Nanobody mutations against a helical face of a tail fiber assembly protein

The surface that the nanobody covered on the tail fiber assembly protein consisted of one face of a helix, where leucines lay among polar and charged side chains, and a loop at the C-terminal end of the sequence shown. All structures and outcomes described here came from computational prediction, and none was measured.

Target sequence: MKWNGDMWVDDPDAQRAKLVADATQHKTDLLNLADYKISILQDAVTYNLATDEESSMLESWRKFRVLVNRINENDPQNIIWPESPE

Starting nanobody: QVQLVESGGGLVRTGGSLRLSCAASGSISGYYFTKWYRQAPGLQREWIATIYPGHYIKYASSVEGRFTGSRENEETVYLYLNNLEPEDTAVYYCEVRRYTSLISYWGQGTQVTVSS

Structure prediction before any mutation:
């Protein structure tokens, strides 16, 4: 809400800022989650301890991280959030 | 629908400690980000910590080293508040958000008051 000199009206700049902030926080959370999952799975692969399922999951998380990193949080109404591997 | 109840707030002297609890009506250990926030009177809500699925936790720089999060079980997380100062006085909230959407659920908050 902002004052236009005569009455209170909706504040579209504040509404947009909230949407951008929400999308930014969500993108950050997804990247942090992906980084964590990848680090554990990569250790298993690096030391030849990974099962076939773990190797496949590593690939899935890496693809997910690529897609999330490409999200434009400054255009929040057009975001299609990728589905997480888990 | 997930329902959340925070507890463990109270009045404590400067330098004191509290443990806050966020109890959920269902499992929040997978597929959710569980977050702690605080809001002092007249200020905007401030993010404090995010507990990811499992035991991975990120902290805001303003509280890192003093506050510690943990997951007790599939329905409950804690926030340990140490070396409290009057500036930590606020209502503390937990939020859960599914990582496949922006849908969030909030508790009603628990008051923390730190006296000098």
């Amino acid at each position: 809400m902002k004052w236009n000199g005569d009455m209170w009206v909706d504040d579209p700049d504040a509404q947009r800022a909230k949407l951008v902030a929400d999308a930014t926080q969500h993108k950050t959370d997804l990247l942090n989650l992906a980084d964590y999952k990848i680090s554990i799975l990569q250790d298993a692969v690096t030391y030849n301890l990974a099962t076939d399922e773990e190797s496949s999951m590593l690939e899935s998380w890496r693809k997910f991280r690529v897609l999330v990193n490409r999200i434009n949080e400054n255009d929040p109404q057009n975001i299609i959030w990728p589905e997480s591997p888990e | 629908q997930v329902q959340l109840v925070e507890s463990g707030g109270g009045l404590v002297r400067t330098g004191g400690s509290l443990r806050l609890s966020c109890a959920a009506s269902g499992s929040i250990s997978g597929y959710y980000f569980t977050k702690w926030y605080r809001q002092a009177p007249g200020l905007q809500r401030e993010w404090i910590a995010t507990i990811y699925p499992g035991h991975y936790i990120k902290y805001a720089s303003s509280v890192e080293g003093r506050f510690t999060g943990s997951r007790e079980n599939e329905e409950t997380v804690y926030l340990y508040l140490n070396n409290l100062e009057p500036e930590d006085t606020a209502v503390y909230y937990c939020e859960v958000r599914r990582y496949t959407s922006l849908i969030s659920y909030w508790g009603q908050g628990t008051q923390v008051t730190v006296s000098s």

Residues are numbered sequentially along each chain, without an antibody numbering scheme. In the starting model, the binder's CDR1 laid F33 against target H26, D29, L30 and L33, paired K35 with target D29 in a salt bridge, and rested Y31 on target E86. Framework Y37 hydrogen-bonded to target Q25. From CDR2, Y52 hydrogen-bonded to target D29 and N32, while Y56 lay on target N32 and Y36. In CDR3, R97, Y99 and L102 gathered around target H26. Each round made a mutation in the parent sequence, meaning the best design up to that point.

Round 1 tried F33N in CDR1, and the variant ranked far lower than the parent sequence. The phenylalanine had covered target H26, D29, L30 and L33, whereas asparagine left the binder without a reliable modelled position. A short amide was probably a poor substitute for a nonpolar ring against the leucines.

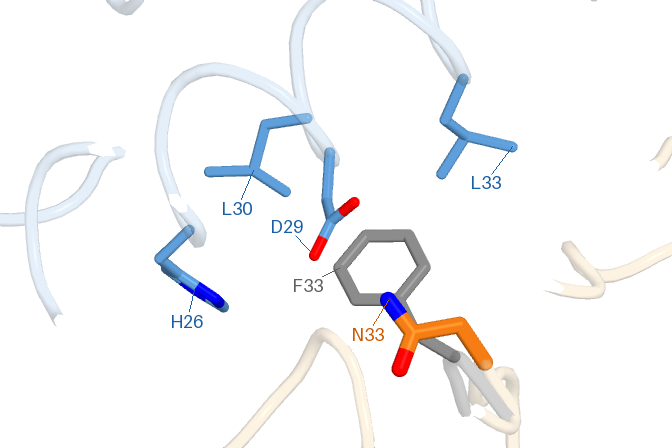
F33N overlaid on the parent's pose near target H26, D29, L30 and L33, with the old side chain in gray, the new one in orange and target residues in blue. In every panel, a dashed line is a polar contact in that particular model; the description keeps to bonds found in a majority of the models.

In round 2, F33R had a strongly negative predicted effect. The ring's packing on the target helix gave way to an uncertain binding arrangement. Arginine had ample length, so the result suggested that bulk alone was insufficient, and that a flexible, charged side chain suited this site poorly even with target D29 nearby.

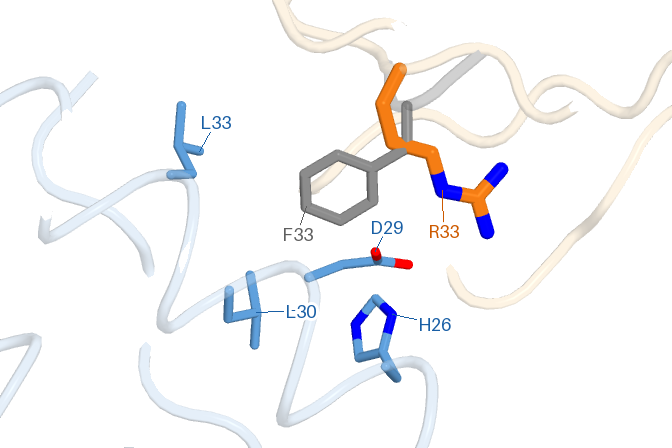
F33R superimposed on the parent's pose, with target H26, D29, L30 and L33.

Round 3 moved to CDR3 with L102I, which ranked about level with the parent sequence. Leucine had rested on target H26, and isoleucine kept that contact while also reaching target W81. Either aliphatic isomer appeared to serve, and the added contact brought no clear advantage. L102 was retained.

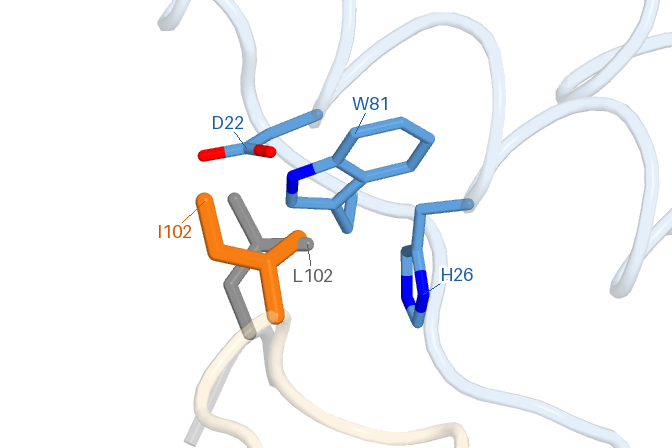
L102I beside target D22, H26 and W81.

F33H, in round 4, was computed to be highly unfavorable. Histidine preserved a flat ring where phenylalanine had met the target helix, yet no dependable complex emerged. Its smaller, more polar ring may have covered target L30 and L33 less well while costing more to remove from water.

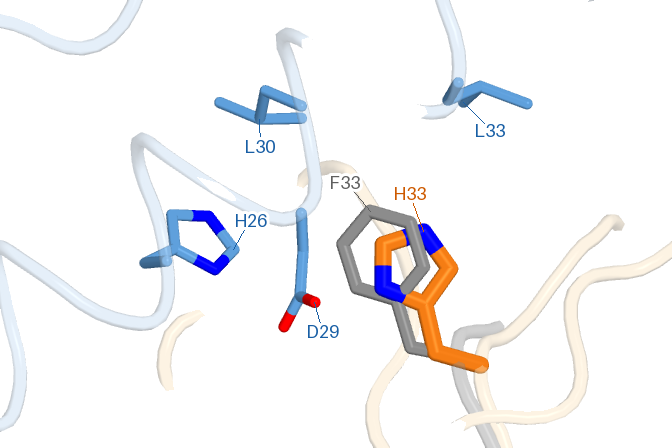
F33H placed on the parent's pose among target H26, D29, L30 and L33.

Round 5 introduced K35M in CDR1, and the predicted effect was large and negative. Lysine had formed a salt bridge with target D29, and the methionine variant could not be placed on the target with confidence. Because methionine has a similar shape but no charge, the lost ion pair was the likely cause.

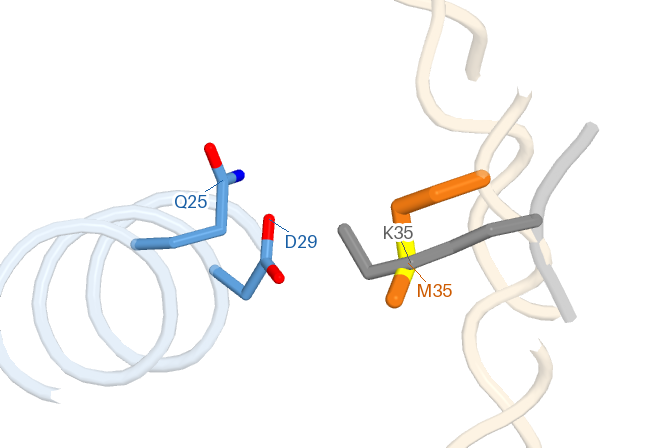
K35M with target Q25 and D29.

With F33Y in round 6, the design ranked far lower. Tyrosine added only a hydroxyl to the ring that had lain against target H26, D29, L30 and L33, but the modelled binding mode became unreliable. This pointed to a snug site with little tolerance for extra size or polarity at the ring's tip.

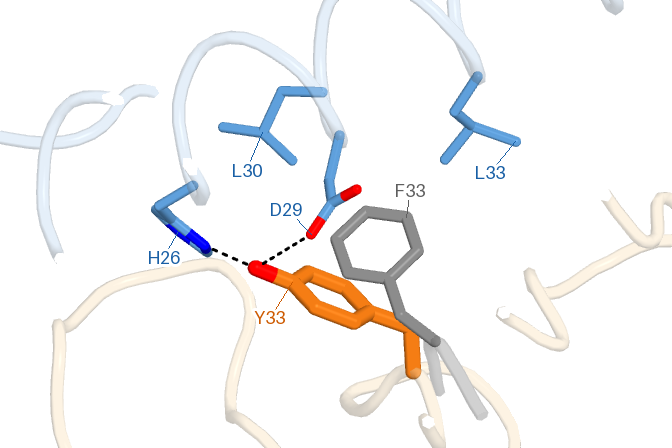
F33Y alongside target H26, D29, L30 and L33.

Round 7 tested P53L in CDR2, and its predicted effect was positive. Proline had only grazed target L33 and Y36, and leucine made similarly light contact with those residues and with target E86. Elsewhere, binder T100 came to rest against target E83. Replacing a rigid proline with a longer nonpolar residue may have let the binder settle differently, although the faint local contacts did not establish a cause. P53L was carried into the parent sequence.

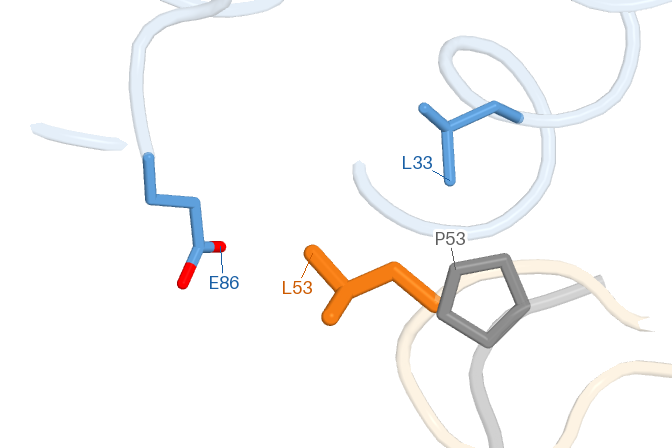
P53L near target L33 and E86.

Round 8 applied F33H to the parent sequence containing L53, and it ranked far lower. As before, exchanging the phenyl ring on the target helix for imidazole left no trustworthy pose. The change in CDR2 had evidently not relaxed the requirement at binder position 33.

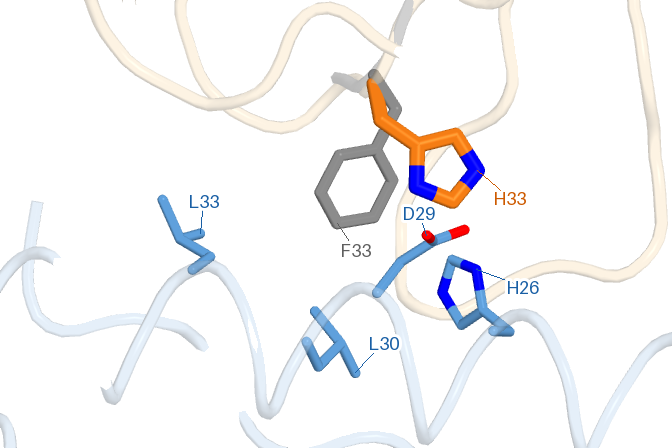
F33H overlaid on the parent's pose, next to target H26, D29, L30 and L33.

In round 9, the CDR3 mutation S101H was computed to be strongly unfavorable. Serine and histidine both merely brushed target H26 and W81, and binder L102 even gained packing against target D22. These contacts did not explain the size of the decline.

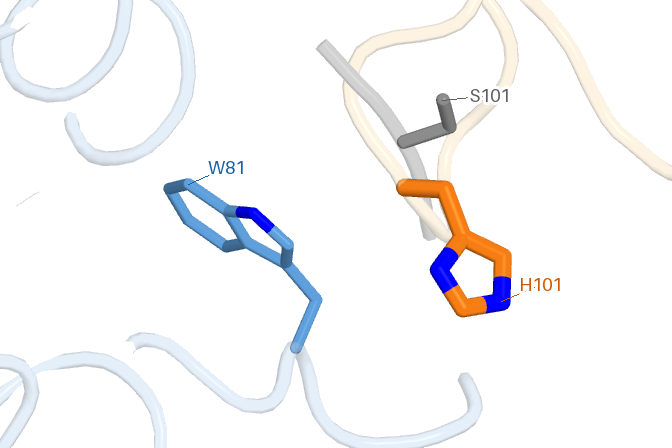
S101H beside target W81.

Round 10 made Y31G in CDR1, and the variant ranked higher. Tyrosine had leaned on target E86, the last residue of the chain shown, while glycine made no persistent contact with the target. That peripheral packing was apparently dispensable, and removing the ring or freeing the backbone may have helped the other loops to seat. Consistent with this, the new model had binder L53 packed against target L33, Y36 and K37. Y31G joined P53L in the parent sequence.

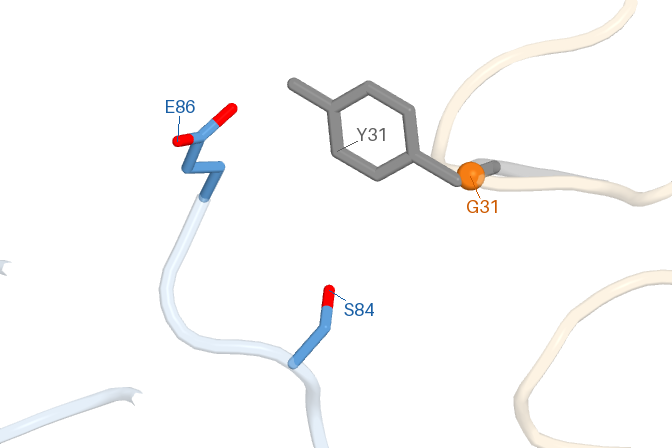
Y31G with target S84 and E86.

The predicted effect of Y56S, in round 11, was strongly negative. This CDR2 tyrosine had lain across target N32 and Y36, and with serine the complex was no longer confidently modelled. Serine kept a hydroxyl but lacked the reach and broad surface of the ring, which were probably what this stretch of helix required.

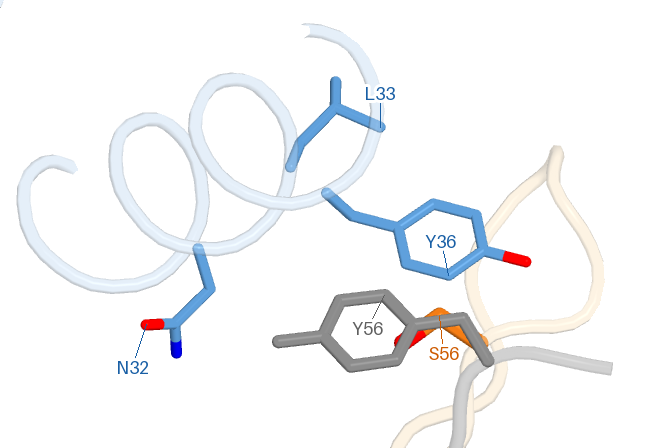
Y56S superimposed on the parent's pose near target N32, L33 and Y36.

Round 12 brought T100Y to CDR3, and the design ranked far below the parent sequence. Threonine had sat against target E83, whereas the tyrosine variant found no convincing placement. A large aromatic group may have crowded the target's C-terminal loop, or the compact, branched threonine may have been supporting the shape of CDR3.

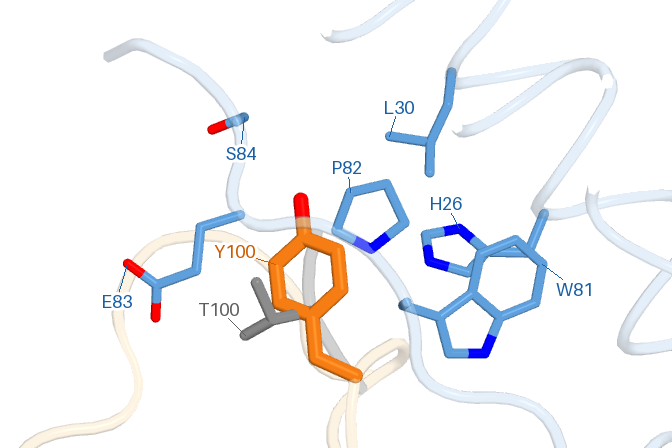
T100Y with target H26, L30, W81, P82, E83 and S84.

S101L followed in round 13 and was computed to be highly unfavorable. Serine had lightly touched target H26 and W81, and leucine kept only the glancing contact with H26. Binder T100 gained packing on target S84, while binder L102 lost its contact with target A23. Taken with S101H, this suggested that the position needed a small residue, perhaps to preserve the loop's conformation, since a polar and a nonpolar enlargement had both fared badly.

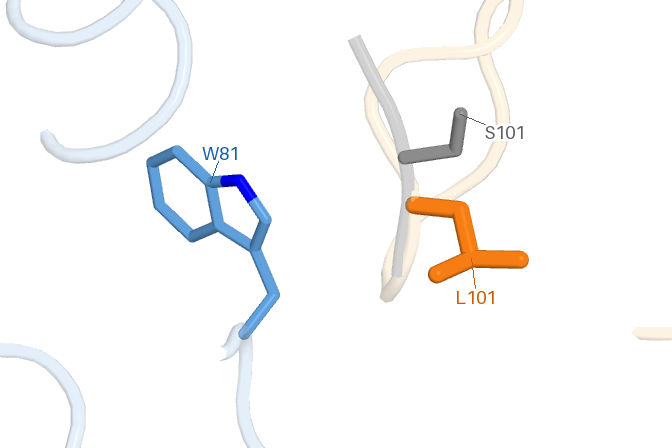
S101L next to target W81.

In round 14, R98K left the ranking essentially unchanged. This CDR3 arginine had made only marginal contact with target H26. The lysine variant formed a backbone hydrogen bond to that residue, while binder Y56 lost its packing on target N32. The gain and loss may have offset each other, or the exchange of one long, positive side chain for another may simply have mattered little. R98 stayed in the parent sequence.

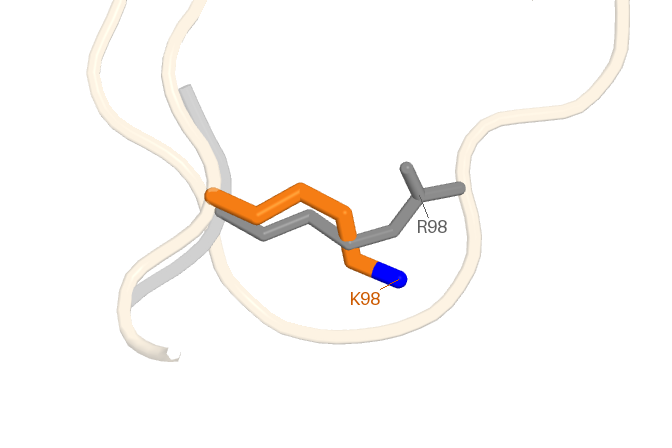
R98K, with no target residue close enough to be drawn.

Round 15 returned to F33R, now alongside Y31G/P53L, and the predicted effect was again large and negative. Phenylalanine still covered target H26, D29, L30 and L33 in the parent, and arginine again left the binder's position unresolved. Burying a charge against the leucines seemed no more acceptable in this background.

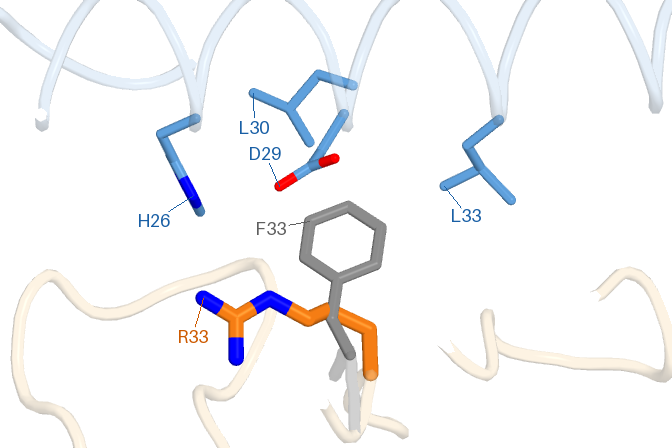
F33R placed on the parent's pose beside target H26, D29, L30 and L33.

F33W, the mutation in round 16, ranked far lower. Tryptophan offered a larger aromatic surface to the patch of helix that phenylalanine had occupied, but yielded no reliable bound structure. Together with the asparagine, arginine, histidine and tyrosine variants, it implied that the site selected for both the dimensions and the nonpolar character of a plain phenyl ring.

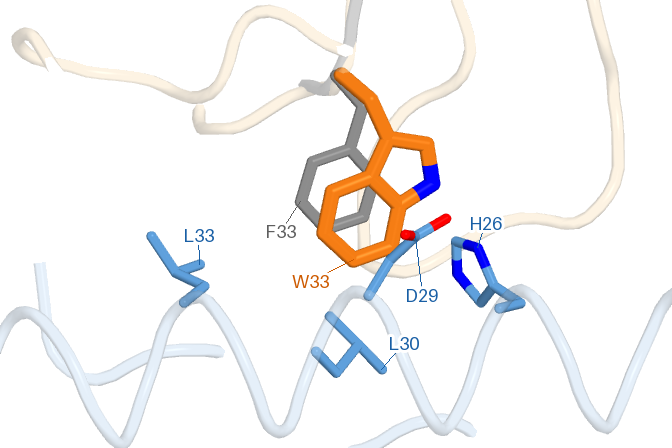
F33W overlaid on the parent's pose among target H26, D29, L30 and L33.

Round 17 tested Y99N in CDR3, which was computed to be unfavorable. Tyrosine had made a backbone hydrogen bond to target H26 and packed against target L30, L33 and S84. Asparagine kept the backbone bond and the L30 contact and hydrogen-bonded to S84, but no longer reached L33. Binder R98 gained a backbone hydrogen bond to target H26, while binder L53 lost its packing on target K37 and binder R97 lost a salt bridge with target D22. The new hydrogen bonds apparently did not make up for the missing ring and the losses elsewhere, and Y99 was kept.

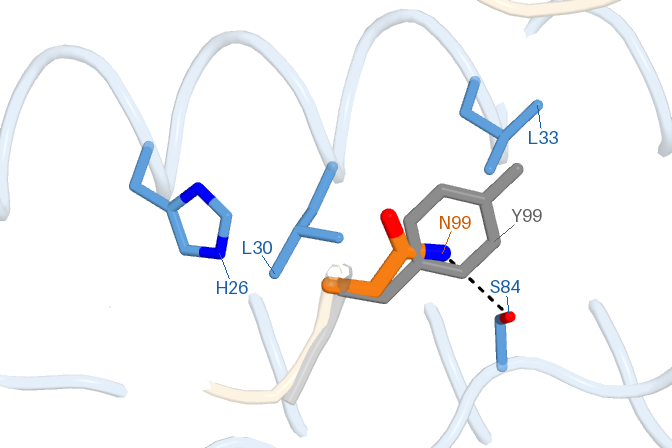
Y99N with target H26, L30, L33 and S84.

The best design overall was Y31G/P53L, which ranked far higher than the starting nanobody and had a confidently predicted interface.

Final nanobody: QVQLVESGGGLVRTGGSLRLSCAASGSISGGYFTKWYRQAPGLQREWIATIYLGHYIKYASSVEGRFTGSRENEETVYLYLNNLEPEDTAVYYCEVRRYTSLISYWGQGTQVTVSS

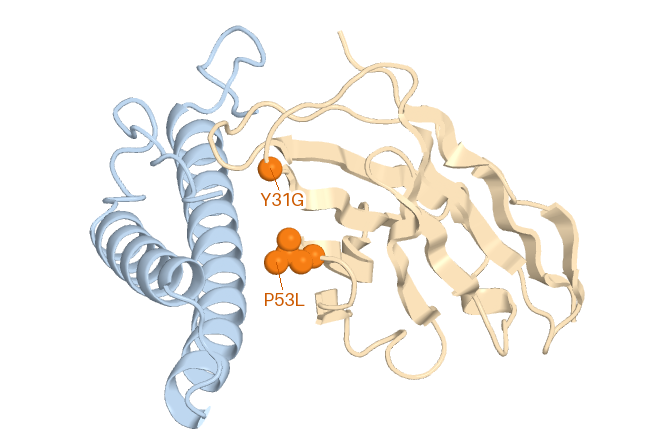
The whole final complex, with the target in pale blue, the binder in pale orange and the side chains changed by Y31G/P53L as orange spheres.

The predictions favored a binder that covered the helix's leucines with aromatic rings and met the neighboring acids with positive charges. At the center, binder position 33 needed phenylalanine against target H26, D29, L30 and L33, and binder Y99 extended that cover toward target S84. Binder K35 supplied the charge for target D29, and binder Y56 the ring for target N32 and Y36. Binder Y52, hydrogen-bonded to target D29 and N32, and binder R97, paired with target D22, also belonged to the modelled interface, although neither was mutated.

Around that core, the predictions preferred leucine to proline at binder position 53 and glycine to tyrosine at 31, along with the compact T100 and S101 in CDR3. They tolerated leucine or isoleucine at 102 and arginine or lysine at 98. They argued against replacing F33, even with another aromatic residue, removing the charge of K35, trading Y56 or Y99 for a small polar residue, and adding bulk at 100 or 101.